Designing a minibinder against a DUF86 domain-containing protein

Our target was a DUF86 domain-containing protein from Bacteroidota, and the sequence used may represent just one domain of it.

Target sequence: MSKSHIVYLQHILQECCYVTSVVTDSLPMYQFLSDETLKRAVTRSLEIIGEATKKIPADVKYEWNDISWKQMAGMRDKLIHDYMGVNYLIVWDVAKNIIPVLIPQIEAIIDKEKENRINR

The site drew on two stretches of that chain, each part helix and part loop, where exposed hydrophobic side chains lay among polar and charged ones. Facing it was a 67-residue minibinder with three helices.

Starting binder: MSKQDRKTYRALSRFEKALAKAPKSGKPATKRQKRRIRRLAKRAAKLLRKGGDDETAKLVLQAAREV

In silico complex, binder last:
């Protein structure tokens, strides 16, 4: 297995950790929606996660099928309306309700892939 | 862009502007501010549902209730 898919997983984890560091449990949705800088920063992180997800090999995705890889890879399409503009309500919902669940799952994949390299 | 999409975009923009004026820390929103935000949220949610976007409509209403 190439080293590159571990790098994409590490990029996904890095962005997830940033998102949870700024979209905290105590942050109400209306304060998020009112913060122009935070909205844009979190949106960018979600776009990076989506692009990195497209680089994850299919065999890794099959092994870890509890993760919604299709939803992650389609992140940009989910966040953008046809008449243009970022749907920041969806941005907040993903950041608050999906990203924290994803973190331990991505950590587990990284740990397993590193363990496989050491034992082989 | 359709006429329906333009109406929805305008309603969401008005709602977001009203949220941006919500009080920062140290002062609660007035009854008038809350009423305006909730009225704008109901309008935006109605238009979103008419366009088939029930997910965003629910989130708009949730944001208004949190104020």
């Amino acid at each position: 297995m190439s080293k590159s898919h571990i790098v994409y997983l590490q990029h996904i984890l890095q962005e997830c950790c940033y998102v949870t560091s700024v979209v905290t449990d105590s942050l109400p949705m209306y304060q998020f929606l009112s913060d122009e800088t935070l909205k844009r920063a979190v949106t960018r992180s979600l776009e990076i996660i989506g692009e990195a997800t497209k680089k994850i090999p299919a065999d890794v995705k099959y092994e870890w099928n509890d993760i919604s890889w299709k939803q992650m890879a389609g992140m940009r399409d989910k966040l953008i309306h046809d008449y243009m503009g970022v749907n920041y309500l969806i941005v907040w919902d993903v950041a608050k309700n999906i990203i924290p669940v994803l973190i331990p799952q991505i950590e587990a994949i990284i740990d397993k892939e590193k363990e496989n390299r050491i034992n082989r | 862009m359709s006429k329906q999409d333009r109406k929805t975009y305008r309603a969401l923009s008005r709602f977001e502007k009203a949220l941006a004026k919500a009080p920062k820390s140290g002062k609660p929103a007035t009854k008038r501010q809350k009423r305006r935000i909730r009225r704008l949220a109901k309008r935006a949610a109605k238009l979103l549902r008419k366009g088939g976007d029930d997910e965003t409509a629910k989130l708009v209403l949730q944001a208004a209730r949190e104020v």

Binder helix 1 lay against target Y83 near one end and target L33 and S34 near the other. Helix 3 ran from target K78, N87, L89, I90 and D93 across to target M29 and Y30. Every structure and binding outcome here was predicted by computer, and none came from an assay. At each step, a script mutated the best design so far, which we will call the incumbent.

1. We began with A63I, in helix 3, where the small alanine rested against target M29. The model output was severely impaired binding. No reliable pose emerged, so there were no new contacts to inspect. A plausible reading was that alanine let the helix sit close to the target, leaving too little room for a branched isoleucine. The starting design stayed.

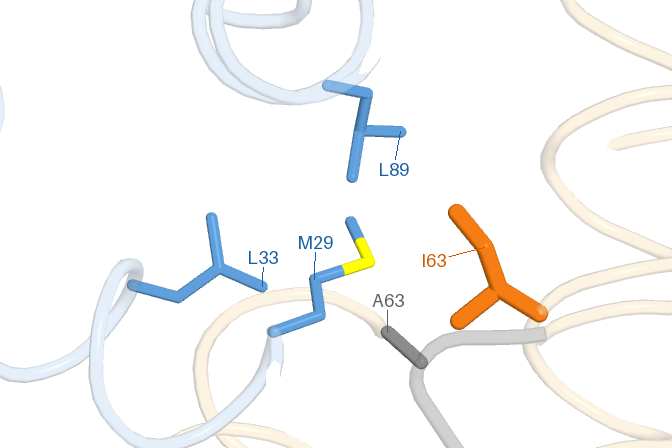
A63I beside target M29, L33 and L89, with the old side chain gray, the new one orange and target residues blue. In every panel, a dashed line is a polar contact in that particular model; only those that persist from model to model count as bonds in the text.

2. Next came M1Q+A63I. The binder's first residue leaned on target Y83, and A63 on target M29. With this pair, predicted affinity fell steeply. The binder could not be placed with confidence, and since A63I had done that alone, we learned little about the glutamine.

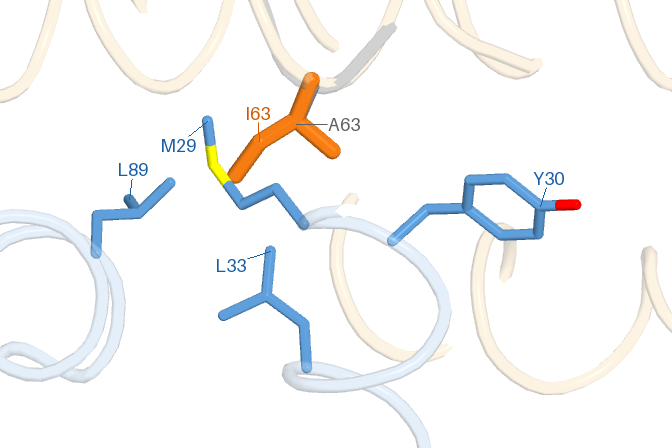
A63I, with the variant laid onto the earlier design's pose, near target M29, Y30, L33 and L89.

3. D53A changed an aspartate in the loop before helix 3, which only grazed target H81 and N87. In its presence, modelled binding appeared greatly diminished. There was no dependable complex, and such faint contacts did not explain the loss. Aspartates often stabilize turns and the starts of helices, so this one may have supported the binder's own shape.

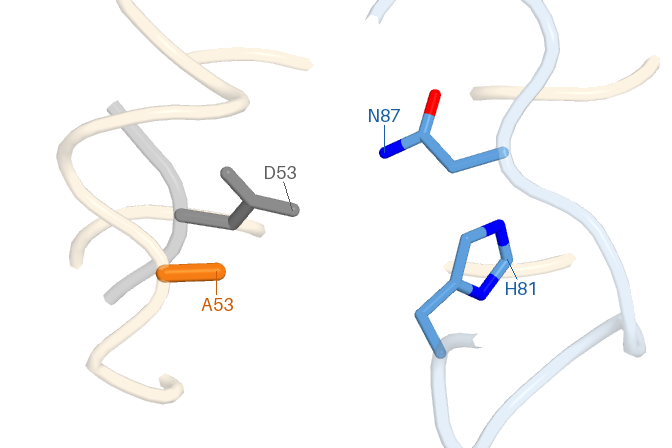
D53A beside target H81 and N87.

4. L59V+E66V altered helix 3 twice. L59 nestled among target L89, I90 and D93, while E66 hydrogen-bonded to the backbone of target M29. After these mutations, computed affinity was much lower. The model found no convincing arrangement. Valine is shorter than leucine and lacks glutamate's hydrogen-bonding group, so either change could have been responsible.

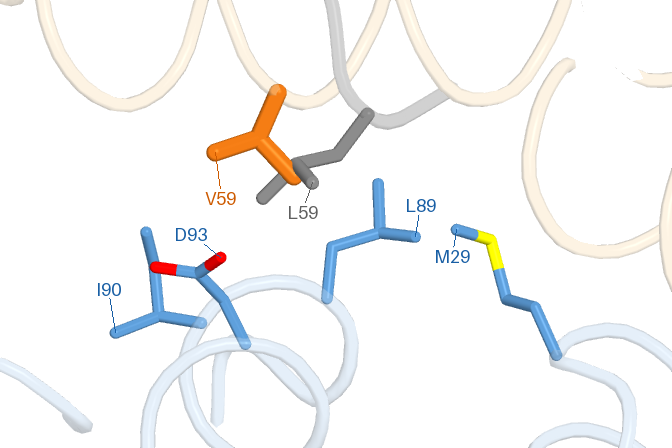
L59V among target M29, L89, I90 and D93.

5. In L19S+T56N, the helix 1 leucine had touched target L33 and made a backbone hydrogen bond to target S34, and the helix 3 threonine had hydrogen-bonded to target N87. The model reported badly impaired binding. The pose was uncertain. Serine probably gave up hydrophobic packing, and asparagine may have offered the wrong geometry, but their effects could not be separated.

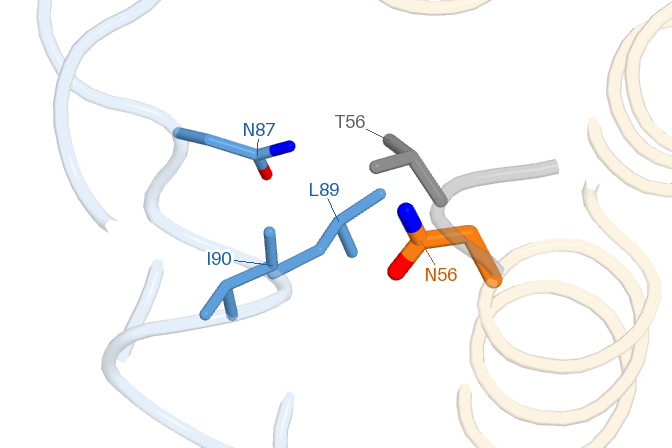
T56N near target N87, L89 and I90.

6. K3E+L59A reversed a helix 1 charge that had no lasting contact with the target and trimmed the leucine lying against target L89, I90 and D93. Affinity was expected to decrease sharply. No trustworthy pose remained. Lost leucine packing seemed the likelier cause, although this step did not isolate it.

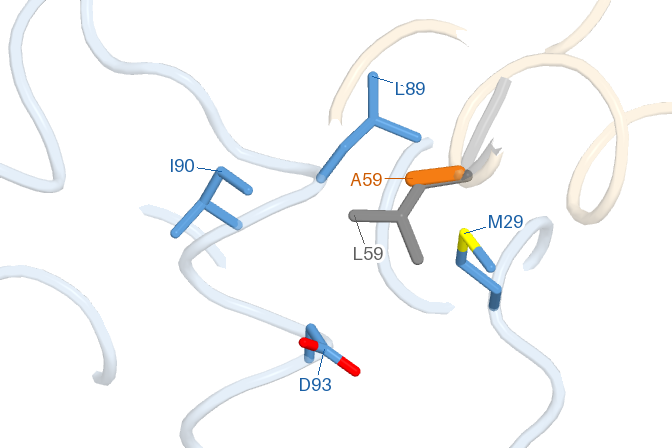
L59A, with the variant laid onto the earlier design's pose, near target M29, L89, I90 and D93.

7. Y9K replaced a helix 1 tyrosine that sat against target Y83. With lysine present, predicted binding appeared enhanced, and this variant became the incumbent. The lysine only brushed target Y83, so the contacts did not explain the gain. Perhaps a flexible side chain was easier to accommodate there than another aromatic ring.

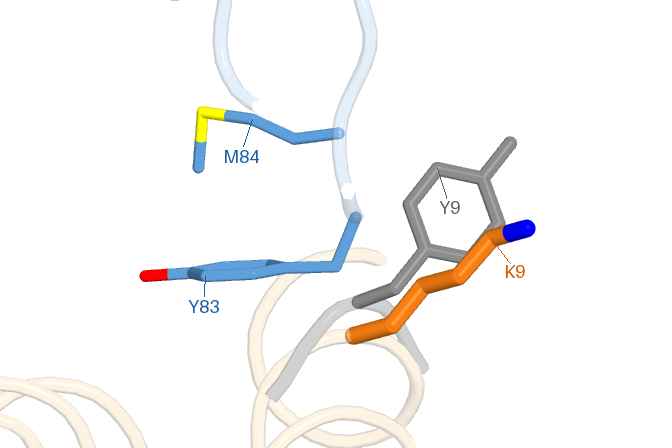
Y9K beside target Y83 and M84.

8. L48P fell in helix 2, at a leucine that made only glancing contact with target Y83. After the mutation, modelled affinity was far lower. The complex could not be confidently assembled. Proline lacks the backbone hydrogen that a helix needs, so damage to the binder's fold was the likely reason.

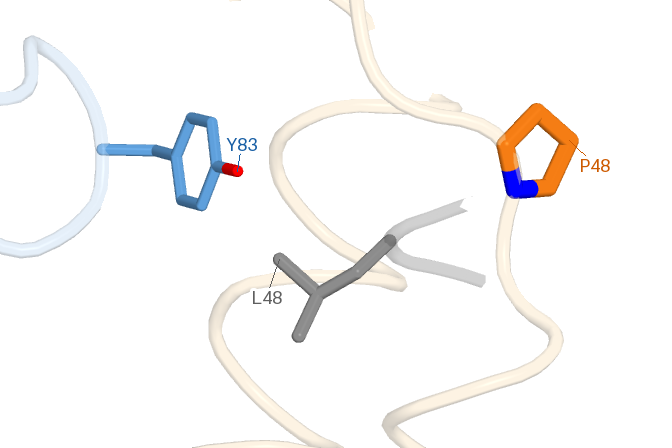
L48P, with the variant laid onto the earlier design's pose, near target Y83.

9. E16Y changed a helix 1 glutamate with no consistent partner on the target. The model output was improved binding, and the incumbent now carried Y9K+E16Y. The tyrosine settled against target L33. Its broad ring presumably covered hydrophobic surface that a charged glutamate was poorly suited to use.

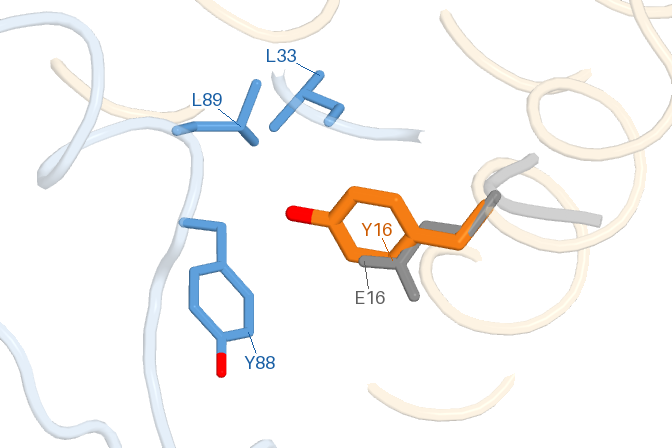
E16Y near target L33, Y88 and L89.

10. E55K+T56R changed neighbours in helix 3. E55 formed a salt bridge with target K78 and touched target I90, but sat near the like charge of target D93; T56 hydrogen-bonded to target N87. For this pair, affinity was predicted to drop a long way. Yet K55 kept the I90 contact and paired with target D93, while R56 formed a salt bridge with target D82, hydrogen-bonded to target Y83 and lay across target N87, L89 and I90. Binder E66 also gained contacts with target M29 and Y30, but binder L59 lost target I90 and D93. The bulky arginine may have shifted the helix, costing more in packing than the new bonds repaid.

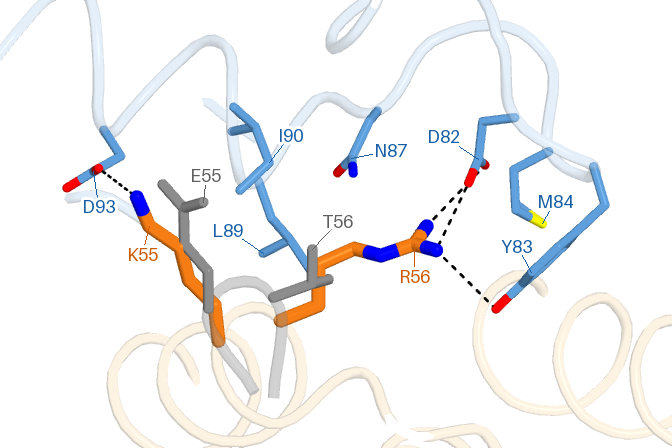
E55K+T56R among target D82, Y83, M84, N87, L89, I90 and D93.

11. A63I was then applied to the Y9K+E16Y incumbent, whose alanine still faced target M29. In its presence, computed binding appeared much diminished. Again there was no reliable pose, suggesting that the helix 1 changes had made no extra room under helix 3.

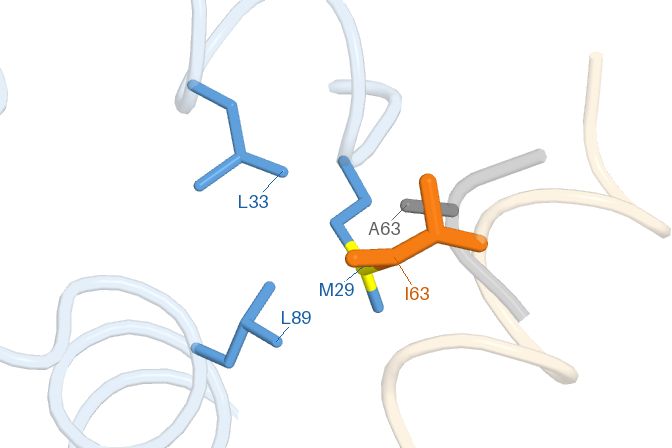
A63I near target M29, L33 and L89.

12. L59V, by itself, shortened the side chain that met target L89, I90 and D93. Afterwards, predicted affinity was far lower. The model could not settle on a placement. Being hydrophobic was apparently not enough here: leucine's reach, and perhaps its greater preference for helices, seemed to matter.

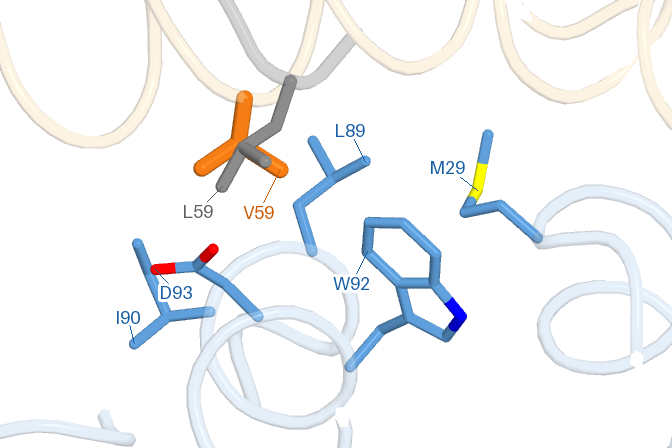
L59V among target M29, L89, I90, W92 and D93.

13. L59A+E66D shortened both that leucine and the glutamate bonded to the backbone of target M29. The model indicated heavily impaired binding. No credible complex formed. Alanine probably left a gap beside target L89 and I90, and aspartate may have fallen short of the backbone, though its share was unknown.

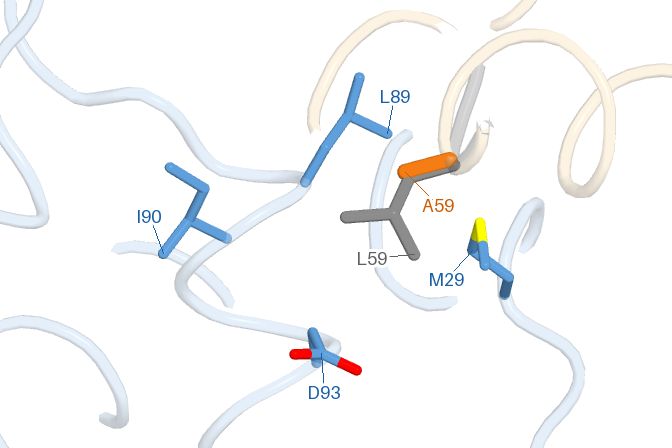
L59A beside target M29, L89, I90 and D93.

14. T56R alone replaced the threonine that hydrogen-bonded to target N87. In that event, affinity was expected to decrease greatly. This time the pose was unresolved. Arginine thus seemed sufficient to account for step 10, and together with step 5 this suggested that the position suited threonine's compact shape.

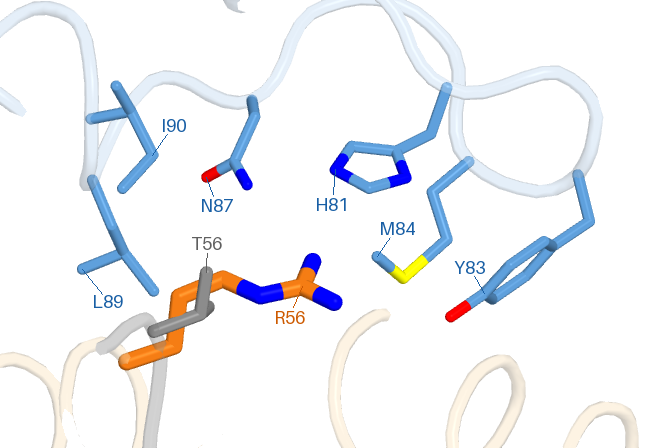
T56R among target H81, Y83, M84, N87, L89 and I90.

15. L59A alone left just a methyl group where leucine had met target L89, I90 and D93. With it, modelled binding appeared drastically diminished. The binder had no well-defined position. Every shortening of L59 had now fared alike, consistent with a role as a hydrophobic anchor.

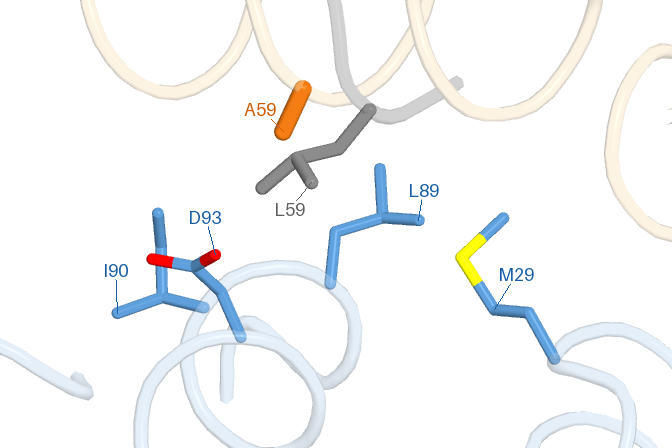
L59A near target M29, L89, I90 and D93.

16. D5P+K9Y changed two helix 1 residues that both rested on target Y83 in the incumbent. After this pair, computed affinity was much lower. P5 still touched target Y83, and the restored tyrosine lay against target M84, so contacts alone said little. The reversal undid the mutation favored in step 7, and proline may also have disturbed the helix.

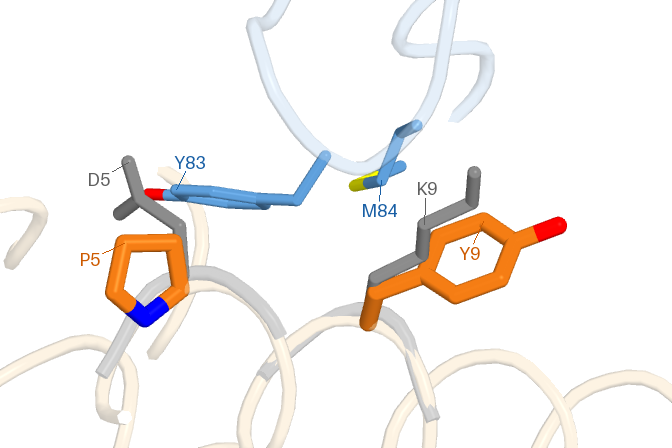
D5P+K9Y beside target Y83 and M84.

17. A22V+E55K combined a loop alanine lacking any persistent target contact with the glutamate that bridged to target K78, touched I90 and sat near D93. The model output was improved binding, and both mutations joined the incumbent. V22 just skimmed target Y30, while K55 stayed against target I90 and formed a salt bridge with target D93. Turning repulsion into attraction plausibly outweighed the lost bridge to K78, but neither mutation was tested alone.

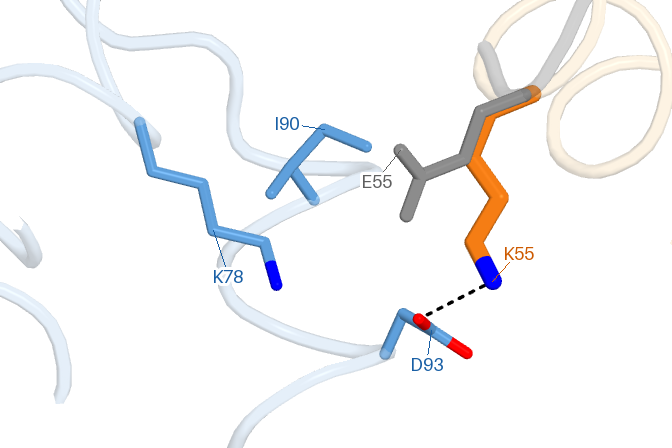
E55K among target K78, I90 and D93.

18. L12P replaced a leucine in the middle of helix 1 that pressed against target M84. Affinity was predicted to fall sharply, and the incumbent stood. No secure pose was found. Proline probably both removed hydrophobic packing and distorted the helix.

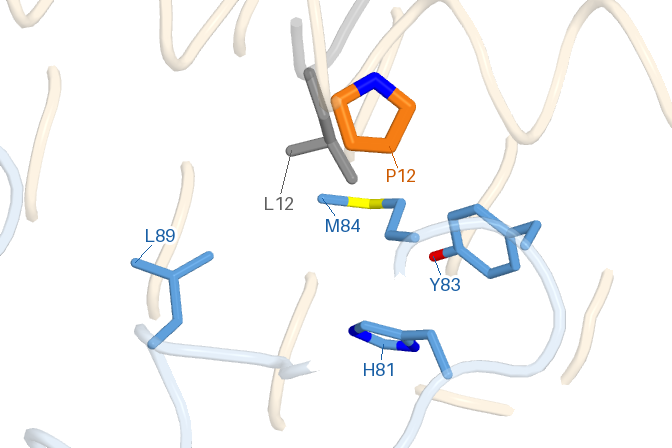
L12P near target H81, Y83, M84 and L89.

The best design overall was therefore the one from step 17, carrying Y9K+E16Y+A22V+E55K. Its predicted binding was far better than that of the start, and its interface was modelled with confidence.

Final binder: MSKQDRKTKRALSRFYKALAKVPKSGKPATKRQKRRIRRLAKRAAKLLRKGGDDKTAKLVLQAAREV

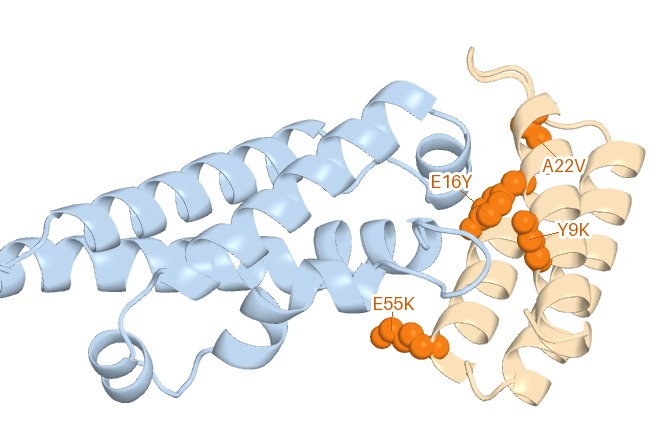
The whole final complex, with the target pale blue, the binder pale orange and the side chains that differ from the start as orange spheres.

So what did this target want from a binder? On helix 3, the predictions favored a full-length leucine at 59 against target L89, I90, W92 and D93, a small alanine at 63 against target M29, and a compact threonine at 56 bonded to target N87. They also favored lysine at 55, facing target D93, at least in company with valine at 22. Binder V60, Q62, E66 and V67 completed that face, with E66 bonded to the backbone of target M29, though none was varied alone.

On helix 1, the predictions preferred lysine to tyrosine at 9, beside target Y83 and M84, and tyrosine to glutamate at 16, against target L33 and M84. Leucines at binder positions 12 and 19 covered the same hydrophobic patch. The predictions argued against shortening L59, putting bulky residues at 56 or 63, and placing proline within the helices. They also argued against trading the binder's D53 for alanine, a reminder that a residue can matter even when it hardly meets the target.